# Side-chain swaps in a minibinder for tick autophagy-related protein 101

The surface this binder covers on autophagy-related protein 101 from Ixodidae, the hard ticks, is a largely hydrophobic groove. Helices form its walls, β-strands its floor, and loops close one end. The 67-residue minibinder lays its first helix along the groove, with its second and third helices against one wall.

Target sequence: MEVRCASDELNETLTREIVAFSERLRSHDGPRSGNIGLEFYQKRRGRWLLLENIPWEVWNIRINILTLPNEQERQRQRVRLGEQLAEKVVAVAASLNRQQYLPKVPSEPDLELVFDTHYPDIQPYHFKASTKHSSFPLQTTSLAFCVCAIV

Starting binder: GKLSKKQIKFLAIKLFRFVRFLIILKREISGIDEENIEIFKELLKKASESNPETKEIFKYFYELFNQ

The two are predicted to dock like this:
């Protein structure tokens, strides 16, 4: 049995969700567009001691499928997509210290409510990849991207 | 306000996860491009220099990203 670093396990989880999303978009009868997001949530005790997942930040990316006539056009779109994503990374980095949405850091016994403690080398916020929209009344940073070259 | 040492680490991890999510997404929907990874790193470095608190977050982020 292989013991893995927590950051490797995190990347594998994201990769599986993204691959499934990509395969659905590329399928013969698949939709022409789709959304994939990264949702950060915290846990709260609900009724009967059941835990509820309460989202506090959602990053949505809308992908539209383009059919492009040749490899030159597909490569142009790959470059453009990279530039668009990089611009969003820069915007996020510039606003990282906005604390309006961040959960309060809890005391030691309650760390699992806010952080995923299954990873031995890092303690990330709880998160999941999502391909379904949910209407959340709270703010979200919503990224609406067009365009991937799909061969 | 000032960010605590713990808050800096948590924010760096959040940024790291977002960047990894975007890199994987770009790779899967448009193909592998090693040049894009270096472009992301350079743009992040520029963005982090605009704010002293971001500078500390970026320092920890870079350690995570380059291990």
């Amino acid at each position: 049995m292989e013991v893995r670093c927590a950051s490797d396990e995190l990347n594998e989880t994201l990769t599986r969700e993204i691959v499934a999303f990509s395969e659905r978009l590329r399928s013969h009868d698949g939709p022409r567009s789709g959304n994939i997001g990264l949702e950060f949530y915290q846990k709260r005790r609900g009724r009967w001691l059941l835990l509820e997942n309460i989202p506090w930040e959602v990053w949505n990316i809308r992908i539209n499928i383009l059919t492009l006539p040749n490899e030159q056009e597909r490569q142009r779109q790959r470059v453009r997509l990279g530039e668009q994503l990089a611009e969003k990374v820069v915007a996020v980095a510039a606003s990282l210290n906005r604390q309006q949405y961040l959960p309060k850091v809890p005391s030691e016994p309650d760390l699992e409510l806010v952080f995923d403690t299954h990873y031995p080398d890092i303690q990330p916020y709880h998160f999941k990849a999502s391909t379904k929209h949910s209407s959340f009344p709270l703010q979200t940073t919503s990224l609406a991207f067009c365009v991937c070259a799909i061969v | 306000g000032k960010l605590s040492k713990k808050q800096i680490k948590f924010l760096a991890i959040k940024l790291f996860r977002f960047v990894r999510f975007l890199i994987i997404l770009k790779r899967e929907i448009s193909g592998i491009d090693e040049e894009n990874i270096e472009i992301f790193k350079e743009l992040l470095k520029k963005a982090s220099e605009s704010n002293p608190e971001t500078k500390e977050i970026f320092k920890y982020f870079y350690e995570l990203f380059n291990q």

All structures and effects described here come from computational prediction, not from measurement. Each round makes one swap in the parent sequence, the best binder so far, and is compared with it.

## Round 1: L25Q

There is reason to expect that L25Q makes binding much weaker. The binder's Leu25, in helix 1, rests against the target's Ile18, Ile36 and Ile61. With glutamine, no reliable bound arrangement emerges. A polar amide is probably costly to bury among isoleucines, whose side chains offer no hydrogen bonds. The parent sequence stays.

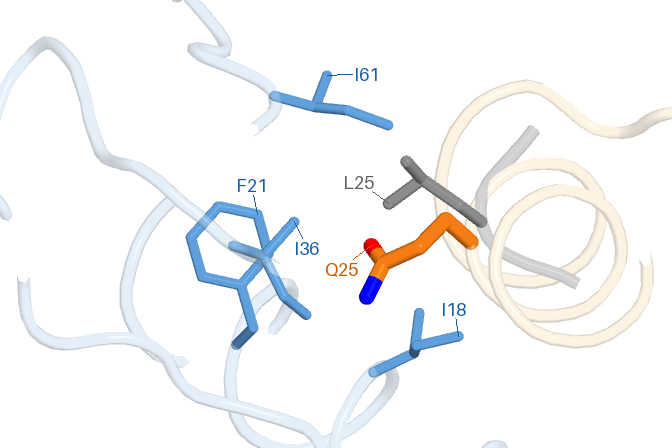
L25Q overlaid on the earlier pose, with the old side chain gray, the new one orange, and target Ile18, Phe21, Ile36 and Ile61 blue. The close-ups each come from a single predicted structure, whose polar contacts are dashed; the text counts only contacts that most of the models share.

## Round 2: S30R

The predicted affinity conferred by S30R trails that of the parent sequence. The binder's Ser30, in helix 1, lies against the target's Arg78 and hydrogen-bonds to it through the backbone. The variant's placement is uncertain, but a long, positive side chain may crowd and repel that arginine. Serine is kept.

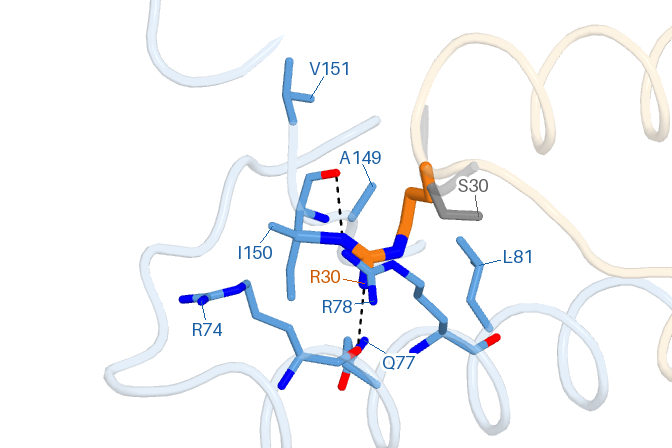
S30R with nearby target residues, including Arg74, Gln77, Arg78 and Leu81.

## Round 3: F40Q

Should the binder carry F40Q, its affinity is expected to hold roughly steady. The binder's Phe40, in helix 2, covers the target's Leu85 and Ala86, whereas glutamine finds no lasting partner. Elsewhere, binder Leu22 and Leu43 pick up target Phe145 and Val89, while binder Ser30 loses its hydrogen bond. These shifts may roughly cancel. The swap is not adopted.

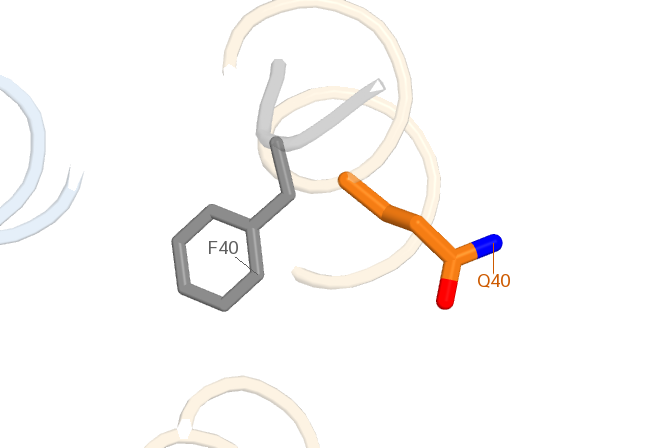
F40Q with the old binder overlaid on the new pose, and no target residue near enough to draw.

## Round 4: L22R

Once L22R is introduced, the binder is predicted to bind far more weakly. Its Leu22, in helix 1, only grazes the target's Ile61, Leu85 and Val89, yet arginine leaves it without a dependable docking position. Even a light contact can occupy a nonpolar space that presumably suits a charge poorly. Leucine remains.

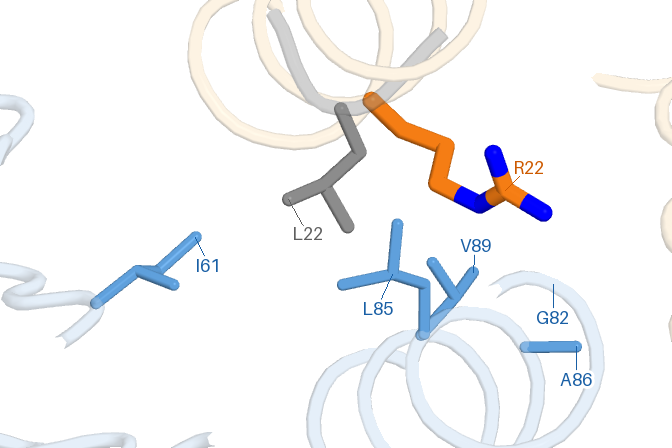
L22R overlaid on the earlier pose, near target Ile61, Leu85 and Val89.

## Round 5: Q7M

There is reason to expect that Q7M strengthens binding. The binder's Gln7, early in helix 1, has no consistent target contact. Methionine brushes the target's Leu102, Val105 and Tyr125, and binder Arg17 gains a hydrogen bond to target Asn11. A flexible, nonpolar side chain plausibly suits this hydrophobic loop surface better than an amide. Q7M joins the parent sequence.

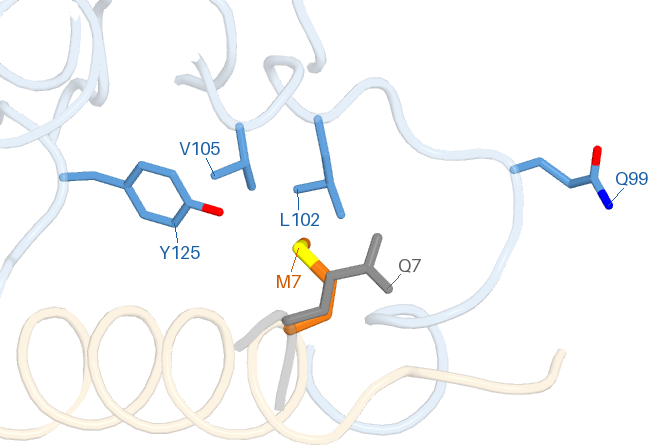
Q7M beside target Gln99, Leu102, Val105 and Tyr125.

## Round 6: L15Y

The computed affinity conferred by L15Y falls far below that of the parent sequence. The binder's Leu15, in helix 1, lightly touches the target's Val89, Ala93 and Leu96. Tyrosine presses against target Trp59, Val92 and Leu96, and the hydrogen bond from binder Arg17 to target Asn11 disappears. Closer contact need not mean better fit: the ring may be too bulky, or its hydroxyl buried without a partner. The swap is dropped.

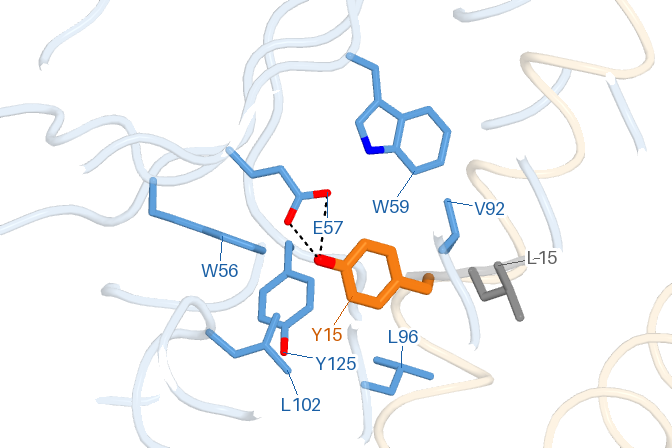
L15Y among target residues including Trp59, Val92 and Leu96.

## Round 7: A47L

Should the binder carry A47L, its predicted affinity rises sharply. The binder's Ala47, in helix 2, touches the target's Val90; leucine instead reaches Ala86 and Glu87 on the same target helix. In helix 1, binder Lys14 gains contact with target Trp59 and Leu96, and binder Leu15 settles against target Val89, although hydrogen bonds to target Asn11 and Ile150 are lost. The larger side chain may cover the wall better and help seat helix 1. A47L joins Q7M in the parent sequence.

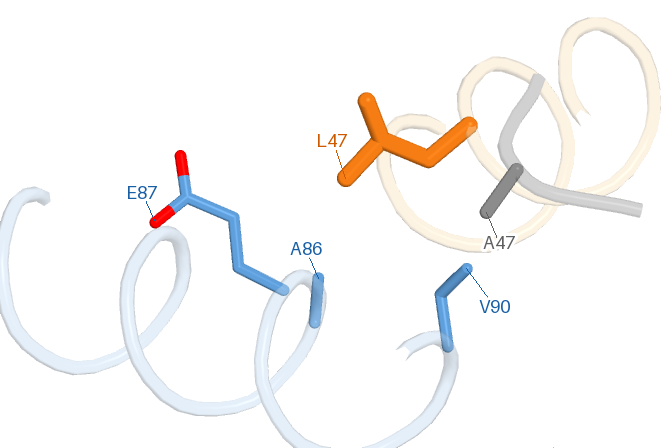
A47L with target Ala86, Glu87 and Val90.

## Round 8: T54N

Once T54N is introduced, the binder becomes a weaker one in the prediction. Its Thr54, in the loop before helix 3, sits against the target's Ala93 and Ala94. Asparagine merely skims target Ala93 and Asn97, and binder Lys14 and Leu15 lose the contacts gained in round 7. Threonine's methyl group likely suits the small alanine patch better. Threonine stays.

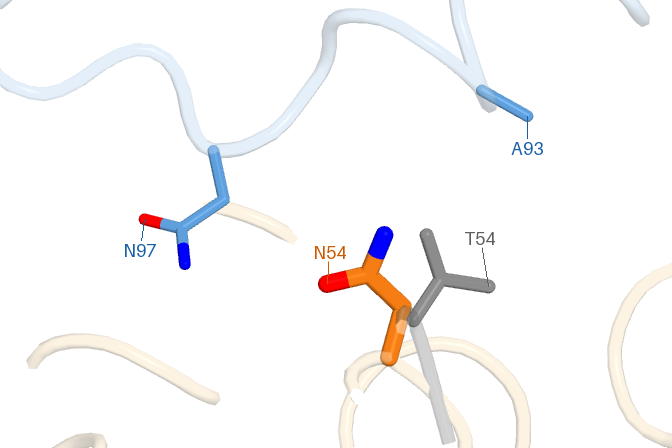
T54N with the old binder overlaid on the new pose, beside target Ala93 and Asn97.

## Round 9: F21L

There is reason to expect that F21L weakens binding. The binder's Phe21, in helix 1, spans the target's Leu14, Ile18, Ile36, Leu38 and Ile61. Leucine keeps part of this footprint but loses target Leu14 and Ile36. It is still hydrophobic, so the likely shortfall is in filling a broad pocket. The parent sequence is unchanged.

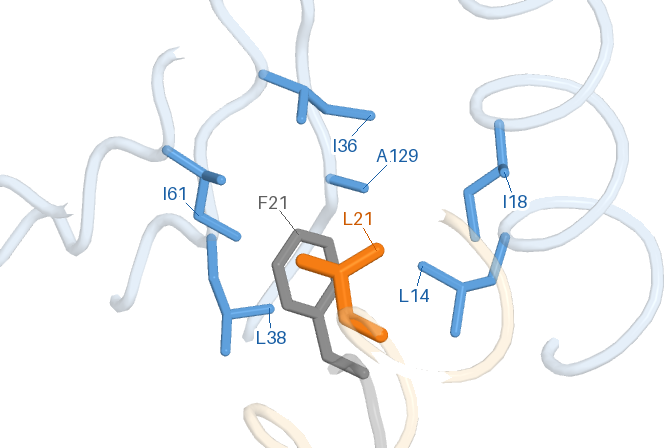
F21L amid target Leu14, Ile18, Ile36, Leu38 and Ile61.

## Round 10: L11R

The modelled affinity conferred by L11R lags far behind that of the parent sequence. The binder's Leu11, in helix 1, contacts the target's Leu96 and Leu102. Arginine retains both and adds a hydrogen bond to the Leu96 backbone, but binder Phe10 and Lys14 lose some packing. That bond apparently cannot repay placing a charge between leucines and disturbing its neighbours. The swap is set aside.

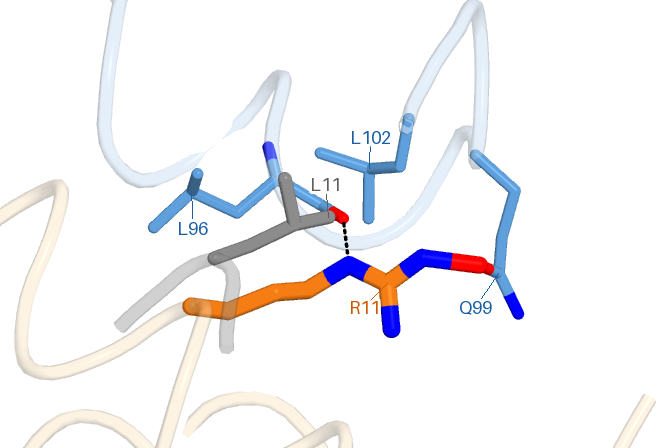
L11R next to target Leu96, Gln99 and Leu102.

## Round 11: F10Q

Should the binder carry F10Q, its affinity is predicted to fall steeply. The binder's Phe10, in helix 1, nestles among the target's Val105, Phe115 and Tyr125. Glutamine keeps the aromatic neighbours and hydrogen-bonds to the backbone of target Ile122 and Gln123, but loses Val105. The new bonds seem a poor exchange for a ring buried in an aromatic pocket. Phenylalanine is retained.

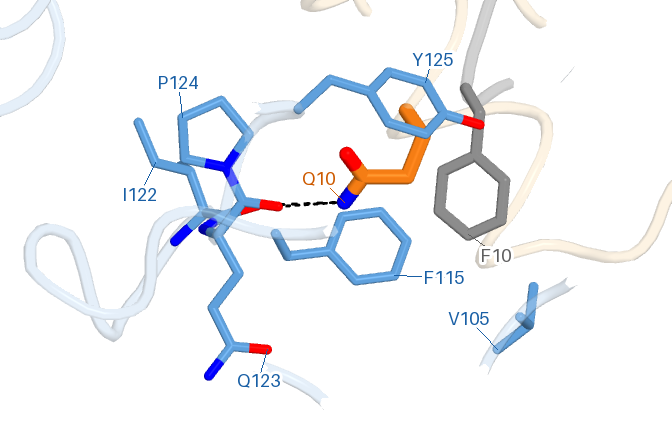
F10Q with target Val105, Phe115, Ile122, Gln123 and Tyr125.

## Round 12: F18V

Once F18V is introduced, the binder is expected to be much weaker. Its Phe18, midway along helix 1, reaches the target's Leu38, Trp59, Val89, Val92 and Phe145. Valine touches only target Phe40 and Trp59, and binder Lys14 and Leu15 also lose contacts. The short side chain probably leaves much of the pocket empty. It is not carried forward.

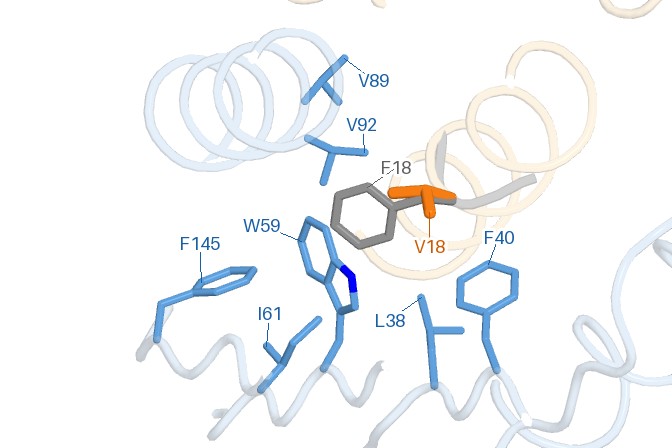
F18V among target residues including Leu38, Phe40, Trp59, Val92 and Phe145.

## Round 13: L22G

There is reason to expect that L22G greatly weakens binding. In the current parent sequence, Leu22 leans on the target's Leu85; with glycine, the binder cannot be placed with any certainty. Glycine removes that packing and tends to destabilise helices. Together with L22R, this suggests a need for a nonpolar side chain that supports helix 1. Leucine stays.

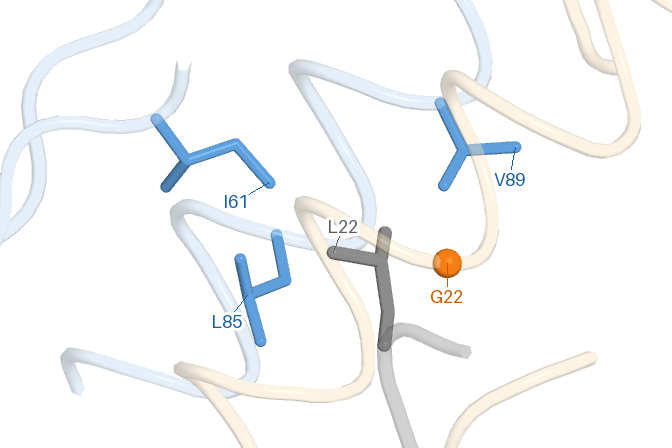
L22G overlaid on the earlier pose, near target Ile61, Leu85 and Val89.

## Round 14: R20Y

The predicted affinity conferred by R20Y is far lower than that of the parent sequence. The binder's Arg20, in helix 1, hydrogen-bonds to the target's Ser7 and Asn11. Tyrosine lies against Asn11 but makes neither bond. This polar edge seems better served by a flexible hydrogen-bond donor than by a rigid ring. Arginine is kept.

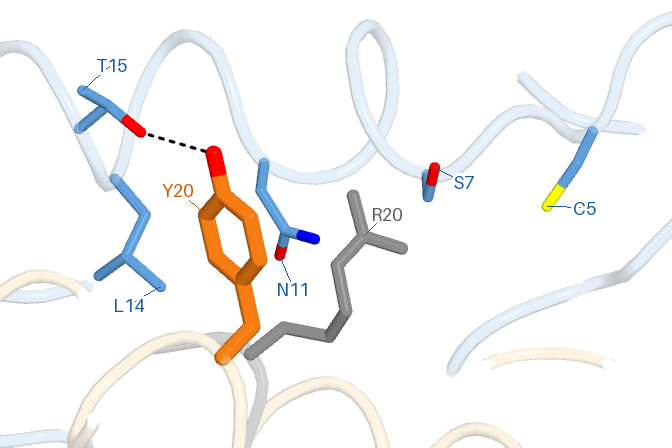
R20Y near target Ser7, Asn11, Leu14 and Thr15.

## Round 15: F18L

Should the binder carry F18L, its affinity is expected to fall. Of the pocket that the binder's Phe18 fills, leucine holds only the target's Trp59, and binder Arg17 loses its hydrogen bond to the backbone of target Tyr125. The predicted loss is milder than with valine, perhaps because leucine is longer and more comfortable in a helix. The parent sequence stands.

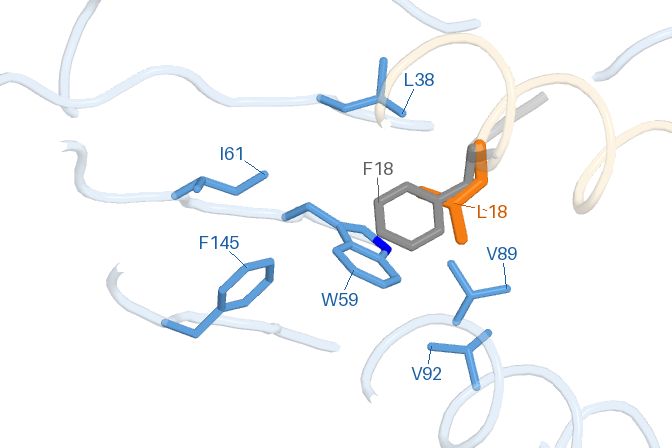
F18L with target Leu38, Trp59, Val89, Val92 and Phe145.

## Round 16: F18I

Once F18I is introduced, the binder is modelled as far weaker. Like valine, isoleucine trades Phe18's broad footprint for just the target's Phe40 and Trp59, and binder Arg20 loses its bond to target Asn11. Isoleucine matches leucine in size, so branching next to the backbone, which it shares with valine, may explain the heavier penalty. The swap is discarded.

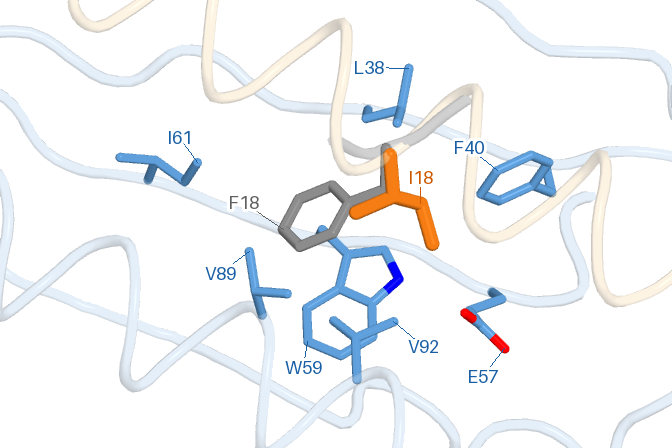
F18I among target residues including Leu38, Phe40, Trp59 and Val92.

## Round 17: F18W

There is reason to expect that F18W makes binding much weaker. Tryptophan keeps Phe18's contacts with the target's Leu38, Trp59 and Val92 and adds Ile61, but loses Val89 and Phe145. Binder Lys26 also gives up its hydrogen bond to the backbone of target Arg78. Since smaller side chains fare poorly too, the pocket appears to select for phenylalanine's particular size and shape. Phenylalanine remains.

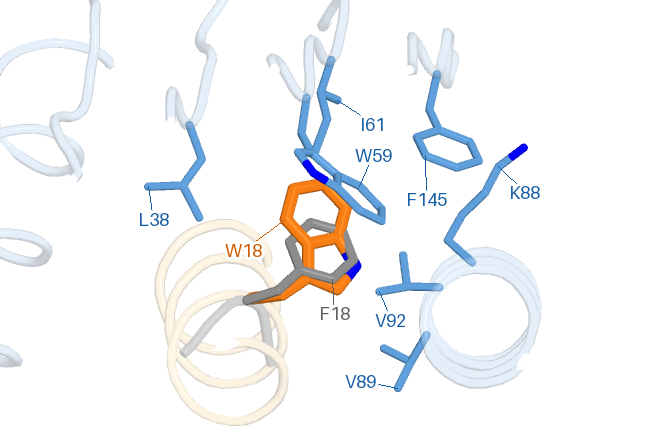
F18W with target Leu38, Trp59, Ile61, Val89, Val92 and Phe145.

## The design with Q7M/A47L

The best design overall carries Q7M/A47L. It is predicted to bind far more strongly than the starting binder, with a confidently modelled interface.

Final binder: GKLSKKMIKFLAIKLFRFVRFLIILKREISGIDEENIEIFKELLKKLSESNPETKEIFKYFYELFNQ

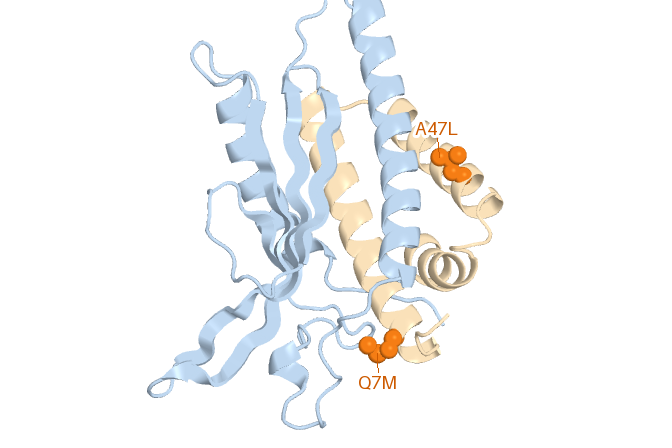
The whole final complex, with the target pale blue, the binder pale orange and the Q7M/A47L side chains as orange spheres.

## What this target wants from a binder

The predictions favor a hydrophobic stripe along helix 1. Binder Phe10 suits the pocket by target Phe115 and Tyr125, binder Phe18 the one by target Trp59 and Val92, and binder Phe21 the one by target Ile18 and Ile36. Leucine is preferred over the replacements tried at binder positions 11, 15, 22 and 25.

At the margins, the predictions favor added nonpolar reach: methionine at binder position 7 and, above all, leucine at 47. They also prefer the binder's Arg20 facing target Ser7 and Asn11, its small Ser30 beside target Arg78, and its Thr54 over target Ala93 and Ala94. Binder position 40 tolerates glutamine, at least in the starting sequence. The salt bridge from binder Lys14 to target Glu57 and the hydrogen bond from binder Arg17 to target Tyr125 appear in both starting and final models, though neither binder residue is swapped.

The predictions argue against charges or amides within the hydrophobic stripe, even when they add hydrogen bonds. They also disfavor glycine at binder position 22, tyrosine at 15, and either smaller aliphatic residues or tryptophan at 18.